Substitutions in a minibinder against a Pseudomonas RelE/ParE family toxin

Our target is a type II toxin-antitoxin system RelE/ParE family toxin from Pseudomonas.

Target sequence: MPPHKNENTDTASNSPRIVKFYPAKAVGKDMGATPEREQSRFVTNLTLLSNNMEPACTVSPLKALGPNVYELKENGRPAWRCVYYTGVKGVIYVLYVAEKTTNGVDRQLMSTVEKRLKALIAAIKAGDE

Starting minibinder: DPDDFIELLIKLAKENPDMKLLIVVEDDDDDDDDDDEEDIILYKRFRKWLEKLRKRIEKALKQ

Structure prediction before any mutation:
């Protein structure tokens, strides 16, 4: 078996990614409505991700929404969720920030993110984003 | 356990000088139309908080 992996080679050349909000006003407002403790944790973890570092919170894929959609989980009381999309090279798109309102699948989260993701992909194809 | 992730971020920025705060929030003053005032306030509150964070990191890195 040839040796083929060097940890420095795998991580040493990664460029930082830019974090954008889409829709910018709606997500920015939702982040502003987030309690400062959870807001600072989301910003810190998004900054870690943008610099290709491991986040310091639980991250789960939202596979029902397709590839490249992930959820940051802040499990306080109440719990908060931040959903982001990585399907565009060089950019992390934050699509959703809100208090978790259910114990299981948050159908309002899934519906909102699905709508925003479809709008984002359409905007990218049109050259508007 | 840790309650202040900003201190973690500052520590990591000191240890990793190439680390950057790359969160882009549009600086567009023409979203001051007469839409929902509460939404505008919340949006501007986050932008101000993020700018304070940038300055706090810059200050910490100068030391």
């Amino acid at each position: 078996m040839p040796p083929h992996k060097n940890e420095n080679t795998d991580t040493a050349s990664n460029s930082p990614r830019i974090v954008k909000f889409y829709p910018a006003k709606a997500v920015g407002k939702d982040m502003g409505a987030t309690p400062e403790r959870e807001q600072s944790r989301f910003v810190t973890n998004l900054t870690l991700l943008s610099n290709n570092m491991e986040p310091a919170c639980t991250v789960s894929p939202l596979k029902a929404l397709g590839p490249n959609v992930y959820e940051l989980k802040e499990n306080g009381r109440p719990a908060w969720r931040c959903v982001y999309y990585t399907g565009v090279k060089g950019v992390i798109y934050v699509l959703y920030v809100a208090e978790k309102t259910t114990n299981g699948v948050d159908r309002q989260l899934m519906s909102t993110v699905e709508k925003r993701l479809k709008a984002l992909i359409a905007a990218i194809k049109a050259g508007d984003e | 356990d840790p309650d202040d992730f900003i201190e973690l971020l500052i520590k990591l920025a000191k240890e990793n000088p190439d680390m950057k705060l790359l969160i882009v929030v549009e600086d567009d003053d023409d979203d001051d139309d007469d839409d929902d005032e509460e939404d505008i306030i919340l949006y501007k509150r986050f932008r101000k908080w993020l700018e304070k964070l940038r300055k706090r990191i810059e200050k910490a890195l100068k030391q």

Every structure here is a prediction, and every outcome is computed from those structures rather than measured.

We begin with V25A/F46I. In the starting design, our current lead, binder V25 rests against target F21, while F46, in the binder's second helix, sits among target F21, M31, Q39 and V43. Predicted affinity decreases sharply, and the variant cannot be placed reliably on the target. Both substitutions shrink side chains that meet at the same aromatic ring, so they probably leave a hydrophobic patch underfilled.

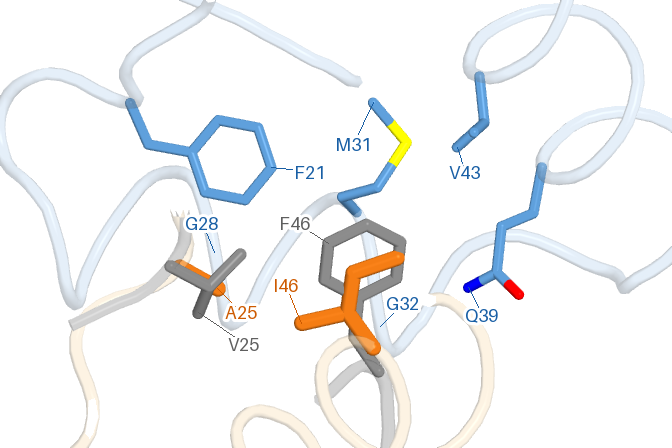
Binder substitutions F46I and V25A near target F21, M31, Q39 and V43, with old side chains in gray, new ones in orange and target residues in blue. Here and below, any dashes link polar atoms that lie close in one sampled model; the text follows the consensus of the predictions, so the two can differ.

Next comes I6W/K20R. I6, in the binder's first helix, lies against target S40, and loop residue K20 makes a backbone hydrogen bond to target N51. This pair is expected to hurt. The tryptophan only grazes S40, the arginine has no lasting contact, and binder V25 loses touch with target F21. The bulky ring may shift the binder, though either substitution could be responsible.

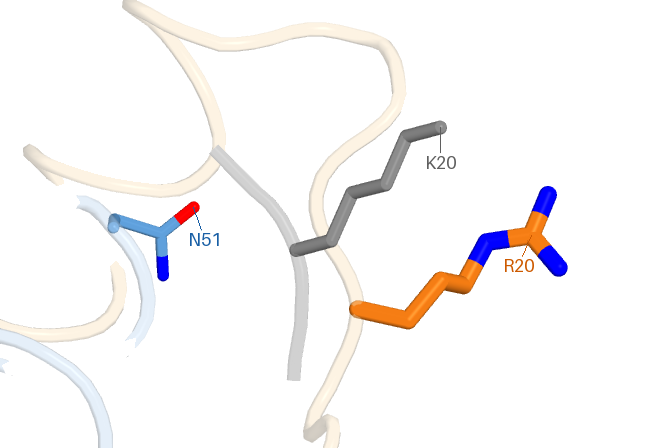
Binder K20R beside target N51.

Now consider D36S/Y43H. Binder D36 is a loop residue with no regular partner, and Y43, in the second helix, leans on target K25 and G28. The predicted effect is neutral. The serine stays free and the histidine keeps the tyrosine's contacts, which suggests that a smaller ring can cover this surface.

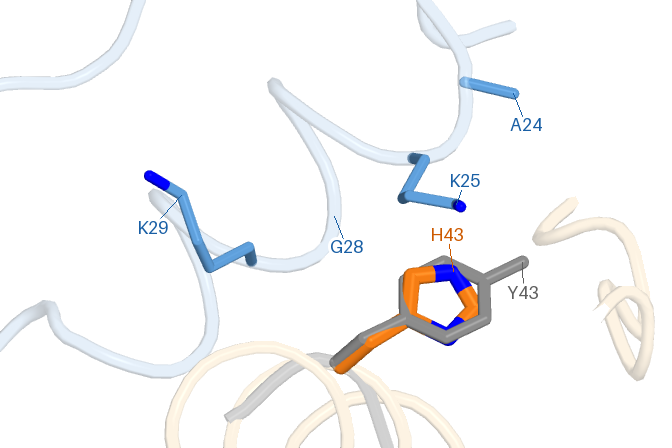
Binder Y43H with target A24, K25, G28 and K29.

In P2Q/R45Q, the proline near the start of the first helix has no consistent target contact, while R45, in the second, hydrogen bonds to the backbone of target G32. Predicted affinity is essentially unchanged. Neither glutamine engages the target, so that hydrogen bond appears dispensable, perhaps because water can satisfy the backbone just as well.

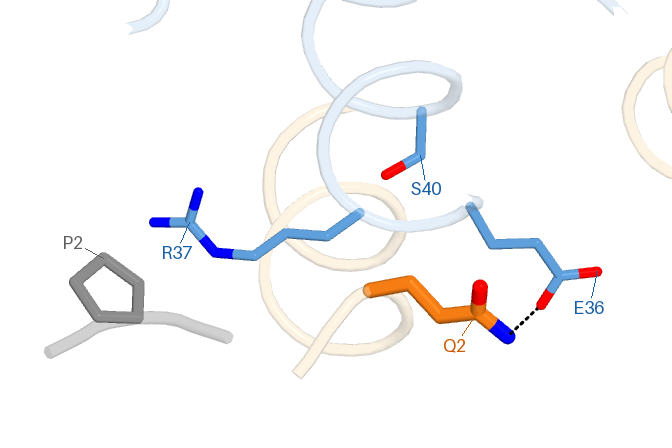
Binder P2Q near target E36, R37 and S40, with the old binder laid onto the new pose.

The variant F5H/D39S alters both helices. Binder F5 lies across target R41, T44 and A56, and D39 sits against target K29. It is predicted to be neutral. Histidine keeps R41 and T44 but lets go of A56, and serine still meets K29. Apparently neither the full hydrophobic ring nor the negative charge is required.

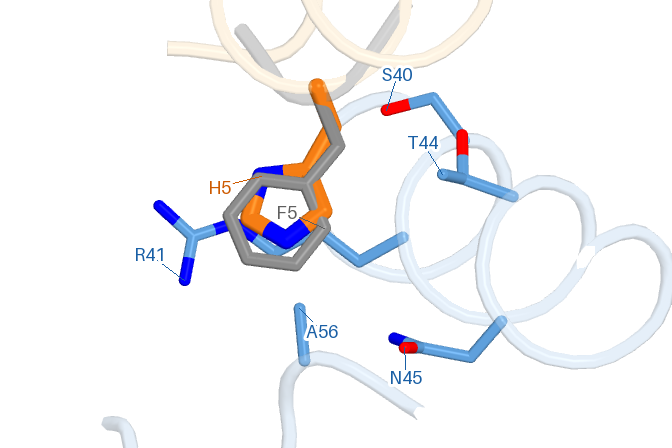
Binder F5H with target S40, R41, T44, N45 and A56.

With D3N/D18S we replace two binder aspartates, one in the first helix and one in a loop, neither in regular contact with the target. Predicted binding stays about level. The new residues also remain uninvolved, so these charges seem to matter little to the interface.

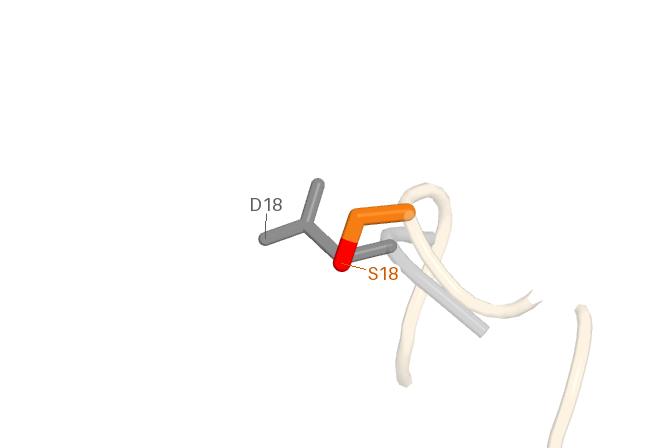
Binder D18S, with no target residue near enough to be drawn.

Now take L21Q/L22F/Y43E. In the binder's loop, L21 contacts target T47, and L22 touches target P16 while forming a backbone hydrogen bond with target V19. Y43 covers target K25 and G28. This is a much poorer predicted binder, with no dependable bound arrangement to inspect. A polar residue at 21 and a bulky one at 22 could disturb the backbone pairing, but we cannot separate their effects from the glutamate's.

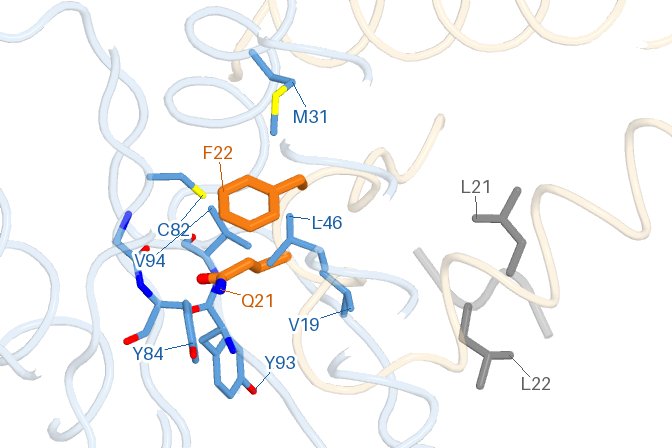
Binder L22F and L21Q, laid onto the earlier design's pose, with target V19, M31, L46, C82, V83, Y84, Y93 and V94.

L8N/L9M changes neighbors in the first helix, where L8 has no stable target partner and L9 rests on target T47. The predicted effect is negative. N8 stays clear of the target, M9 meets T44 instead of T47, and binder D35 picks up target K25. Losing the T47 contact may be costly, and asparagine, a poor helix former, may also loosen the helix.

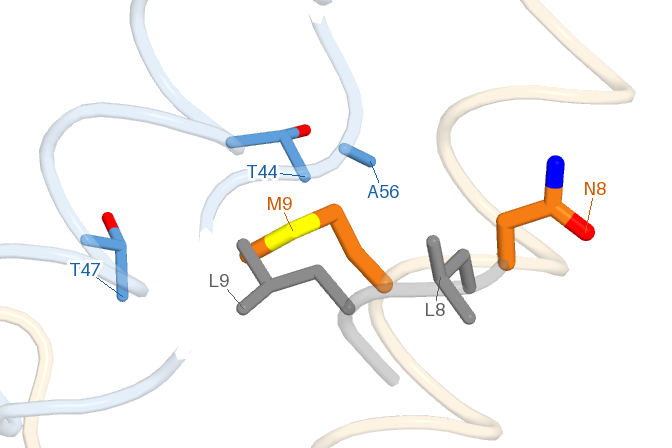
Binder L9M and L8N near target T44, T47 and A56.

We return to the second helix with L42N/F46L. Binder L42 contacts target K29 and A33, and F46 occupies the patch formed by target F21, M31, Q39 and V43. Predicted affinity decreases. N42 trades K29 for G32, and L46 gains G28 but no longer reaches V43. Binder L50 now meets V43, and binder D28 forms a salt bridge with target K25, yet these do not compensate. The likely cost is reduced hydrophobic bulk along this helix face.

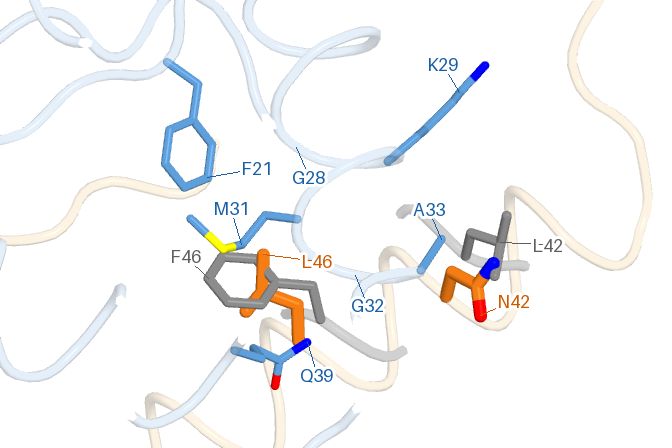
Binder F46L and L42N with target F21, G28, K29, M31, G32, A33 and Q39.

Next is I23K/E26D/D39N. Binder loop residue I23 nestles among target V19, F21 and V43, E26 has no regular partner, and D39 adjoins target K29. The combination is predicted to be deleterious. K23 merely brushes V19, while D26 stays free and N39 keeps K29. The surrounding loop rearranges: binder L22 loses its backbone bond to V19, and although L22 and K20 find new contacts, binder L21 and V24 lose target T47 and I18. A charge in a hydrophobic site is the most plausible cause.

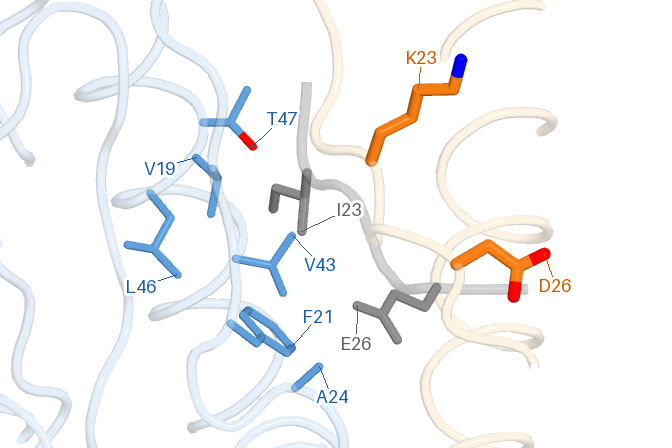
Binder I23K and E26D with target V19, F21, A24, V43, L46 and T47.

In L8Y/L22I/D33E, only binder L22 starts with consistent contacts, touching target P16 and bonding to the backbone of V19. L8 in the first helix and D33 in the loop have none. There is little change in predicted affinity. I22 preserves both interactions and adds target I18, Y8 skims target T44 and L48, and E33 remains free. Isoleucine favors extended backbones, which probably makes it an easy fit.

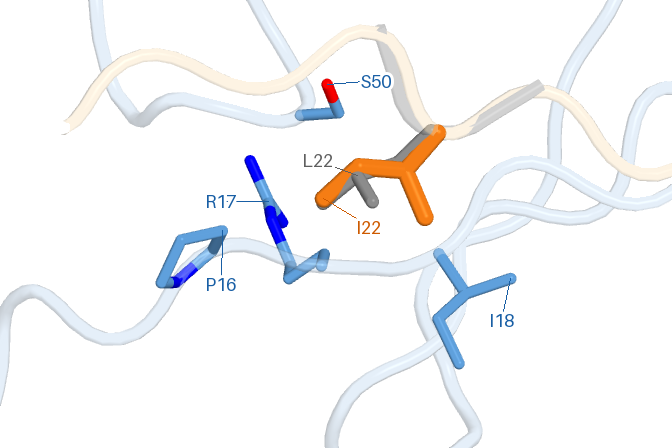
Binder L22I with target P16, R17, I18 and S50.

Then we have I6V/F46M/L53Y. Binder I6 meets target S40, F46 sits in the patch around target F21 and M31, and L53, further along the second helix, just reaches target V43. The predicted effect is strongly negative, and no convincing complex emerges. Flexible methionine may be a poor stand-in for the flat ring at 46, although the shortened residue at 6 or crowding at 53 could contribute.

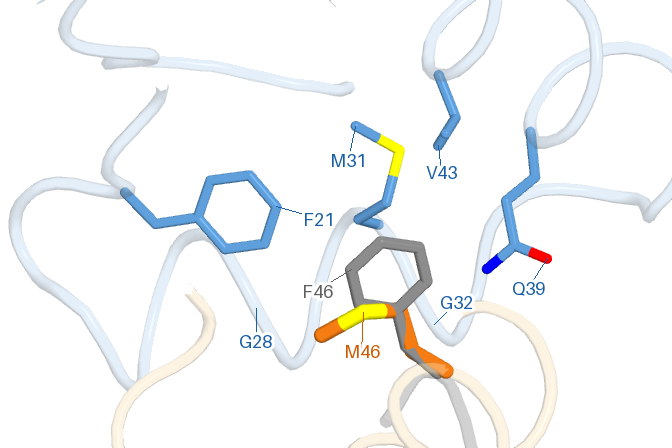
Binder F46M with target F21, G28, M31, G32, Q39 and V43.

D33E/L53V pairs an unengaged binder loop residue with the leucine that lightly touches target V43. It is expected neither to help nor to hurt. Neither new side chain holds a target contact, so the leucine's marginal touch seems to contribute little.

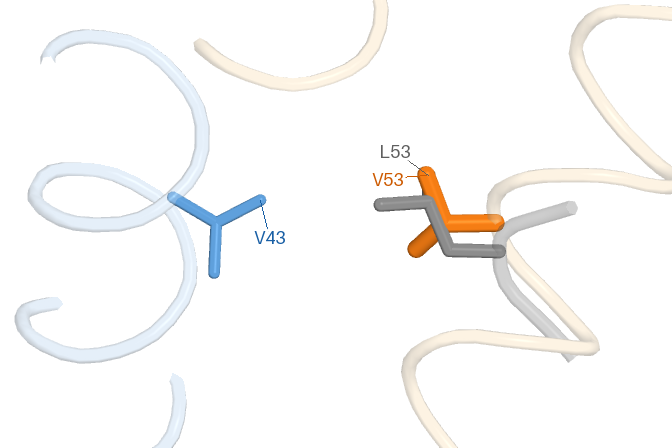
Binder L53V near target V43.

For D3P/N16Y, binder D3 has no regular target partner, and loop residue N16 only grazes target M53. Predicted affinity holds roughly steady. P3 stays uninvolved, while Y16 makes a fuller contact with M53. An added contact at the edge of the interface evidently need not improve the prediction.

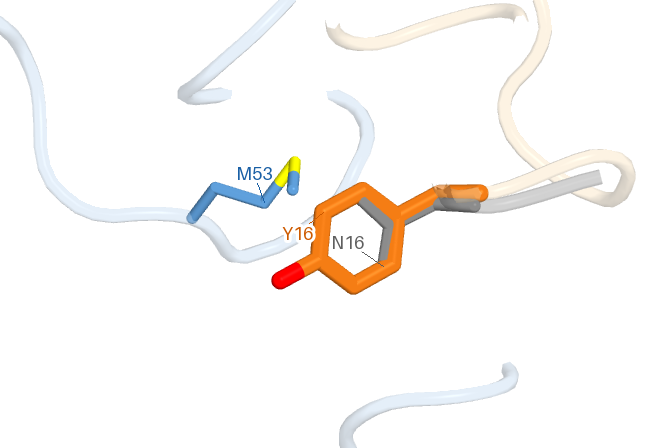
Binder N16Y beside target M53.

F5S/Y43E replaces two aromatic residues: binder F5, lying across target R41, T44 and A56, and Y43, against target K25 and G28. Predicted affinity increases, and this variant becomes the current lead. S5 keeps R41 and makes a hydrogen bond with T44 that involves the backbone. E43 retains only G28, and binder V25 loses target F21. A small polar residue may let the first helix settle closer to the target, though the gain belongs to the pair. It also shows that glutamate at 43 can be accommodated, which points suspicion for the earlier L21Q/L22F/Y43E result toward the loop.

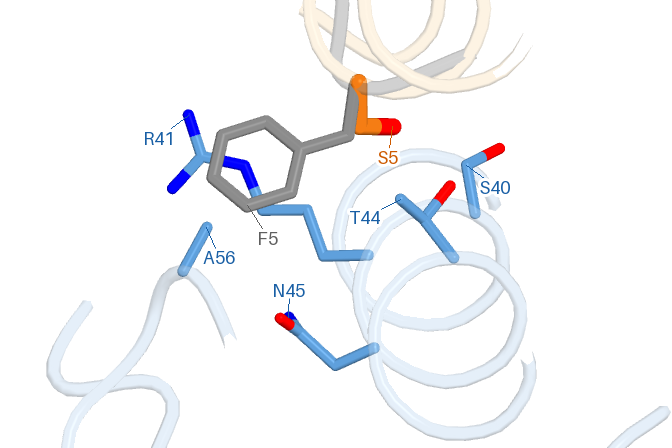
Binder F5S with target S40, R41, T44, N45 and A56.

On this background we make L22F/D28Q/E43N. Binder L22 here contacts target P16 and I18 and bonds to the backbone of V19, loop residue D28 touches target K25, and E43 touches target G28. The variant is a poorer predicted binder than the current lead. F22 keeps the leucine's interactions and Q28 leaves K25. N43 keeps G28 and adds hydrogen bonds to the backbone of target K25 and K29, while binder D32 forms a salt bridge with K25. These contacts do not readily explain the decline, though both variants containing L22F have fared poorly.

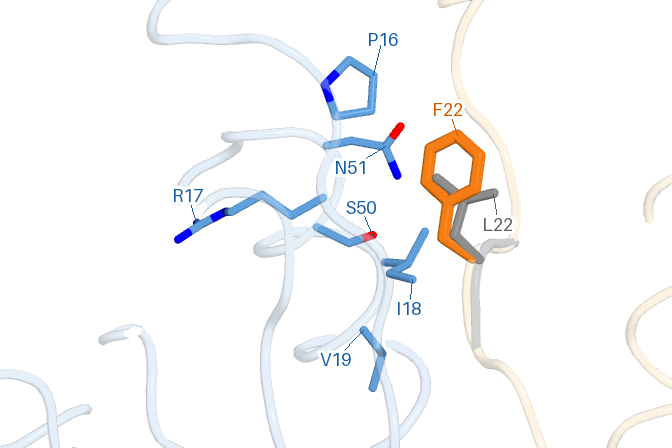
Binder L22F with target P16, R17, I18, V19, S50 and N51.

Now consider L21F/D35L/E43H. In the current lead, binder L21 contacts target T47, loop residue D35 has no stable partner, and E43 meets target G28. These substitutions are predicted to be beneficial, and we carry all three forward. F21 of the binder spans target V43 and T47, L35 lies against target K25 and A26, and H43 covers target K25, G28 and K29. Binder K20 also gains target P16, and V25 regains target F21. Broader packing, including against the hydrocarbon stems of the lysines, probably explains the gain, but no one substitution can claim it.

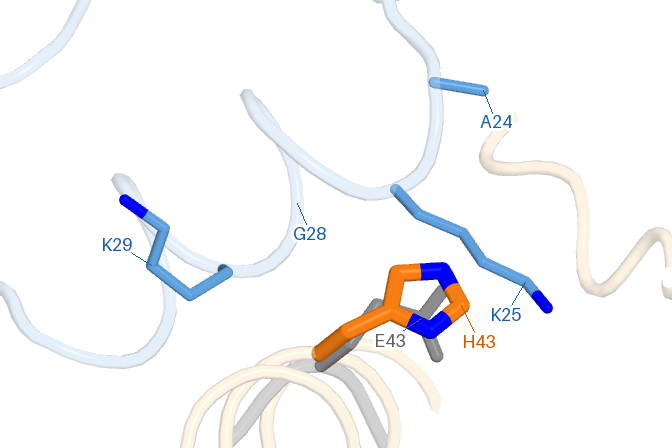
Binder E43H with target A24, K25, G28 and K29.

With V24E/R45K, we change a binder loop residue that bonds backbone to backbone with target V19, and an arginine that now only brushes target G32. The predicted effect is negligible, so the current lead stands. E24 keeps the bond and touches target I18, while K45 remains marginal. A bond between backbones can survive a very different side chain, which likely explains the tolerance at 24.

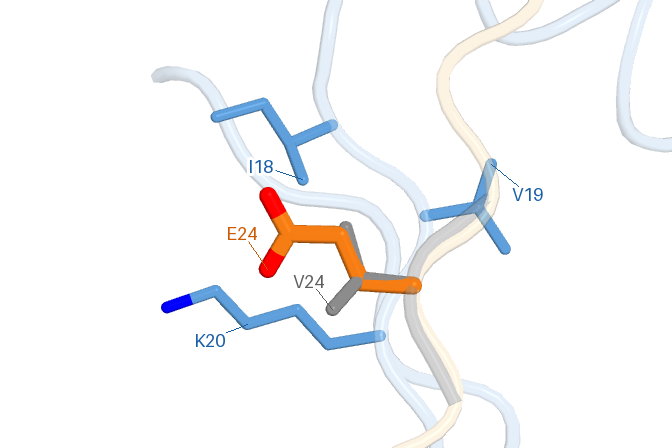
Binder V24E with target I18, V19 and K20.

The best design overall is therefore the one reached with L21F/D35L/E43H, which differs from the start by F5S/L21F/D35L/Y43H. It is a far better predicted binder than the starting design, and its interface is modelled with confidence.

Final sequence: DPDDSIELLIKLAKENPDMKFLIVVEDDDDDDDDLDEEDIILHKRFRKWLEKLRKRIEKALKQ

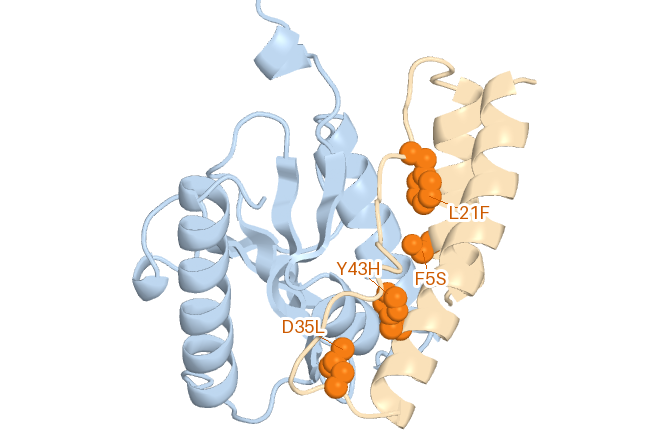
The final complex, with the target in pale blue, the binder in pale orange and side chains that differ from the start as orange spheres.

So what does this target want? The predictions favor a hydrophobic center around target F21, M31 and V43, filled by binder I23, V25 and F46, with L42 and W49 alongside. W49, which also hydrogen bonds to target E36, was never varied. They favor an extended loop whose residues 22 and 24 pair with the backbone of target V19, with leucine or isoleucine at 22 and phenylalanine at 21 reaching target V43 and T47.

Around that center, the predictions favor serine at binder position 5, hydrogen bonding to target S40 and T44, with I6 and L9 retained nearby. Leucine at 35 and histidine at 43 suit the surface around target K25, although 43 accepts several kinds of side chain. Binder positions 3, 18, 33, 36 and 45 appear forgiving.

The computed results argue against replacing F46 with a nonaromatic residue, putting a charge at 23, making 21 or 42 polar, or placing a bulky ring at 6 or 22. Each warning comes from substitutions made in combination, so it remains an inference. Added hydrogen bonds and salt bridges at the rim do not guarantee a gain, and the predictions favor keeping the hydrophobic center and backbone pairing intact before extending the contacts around them.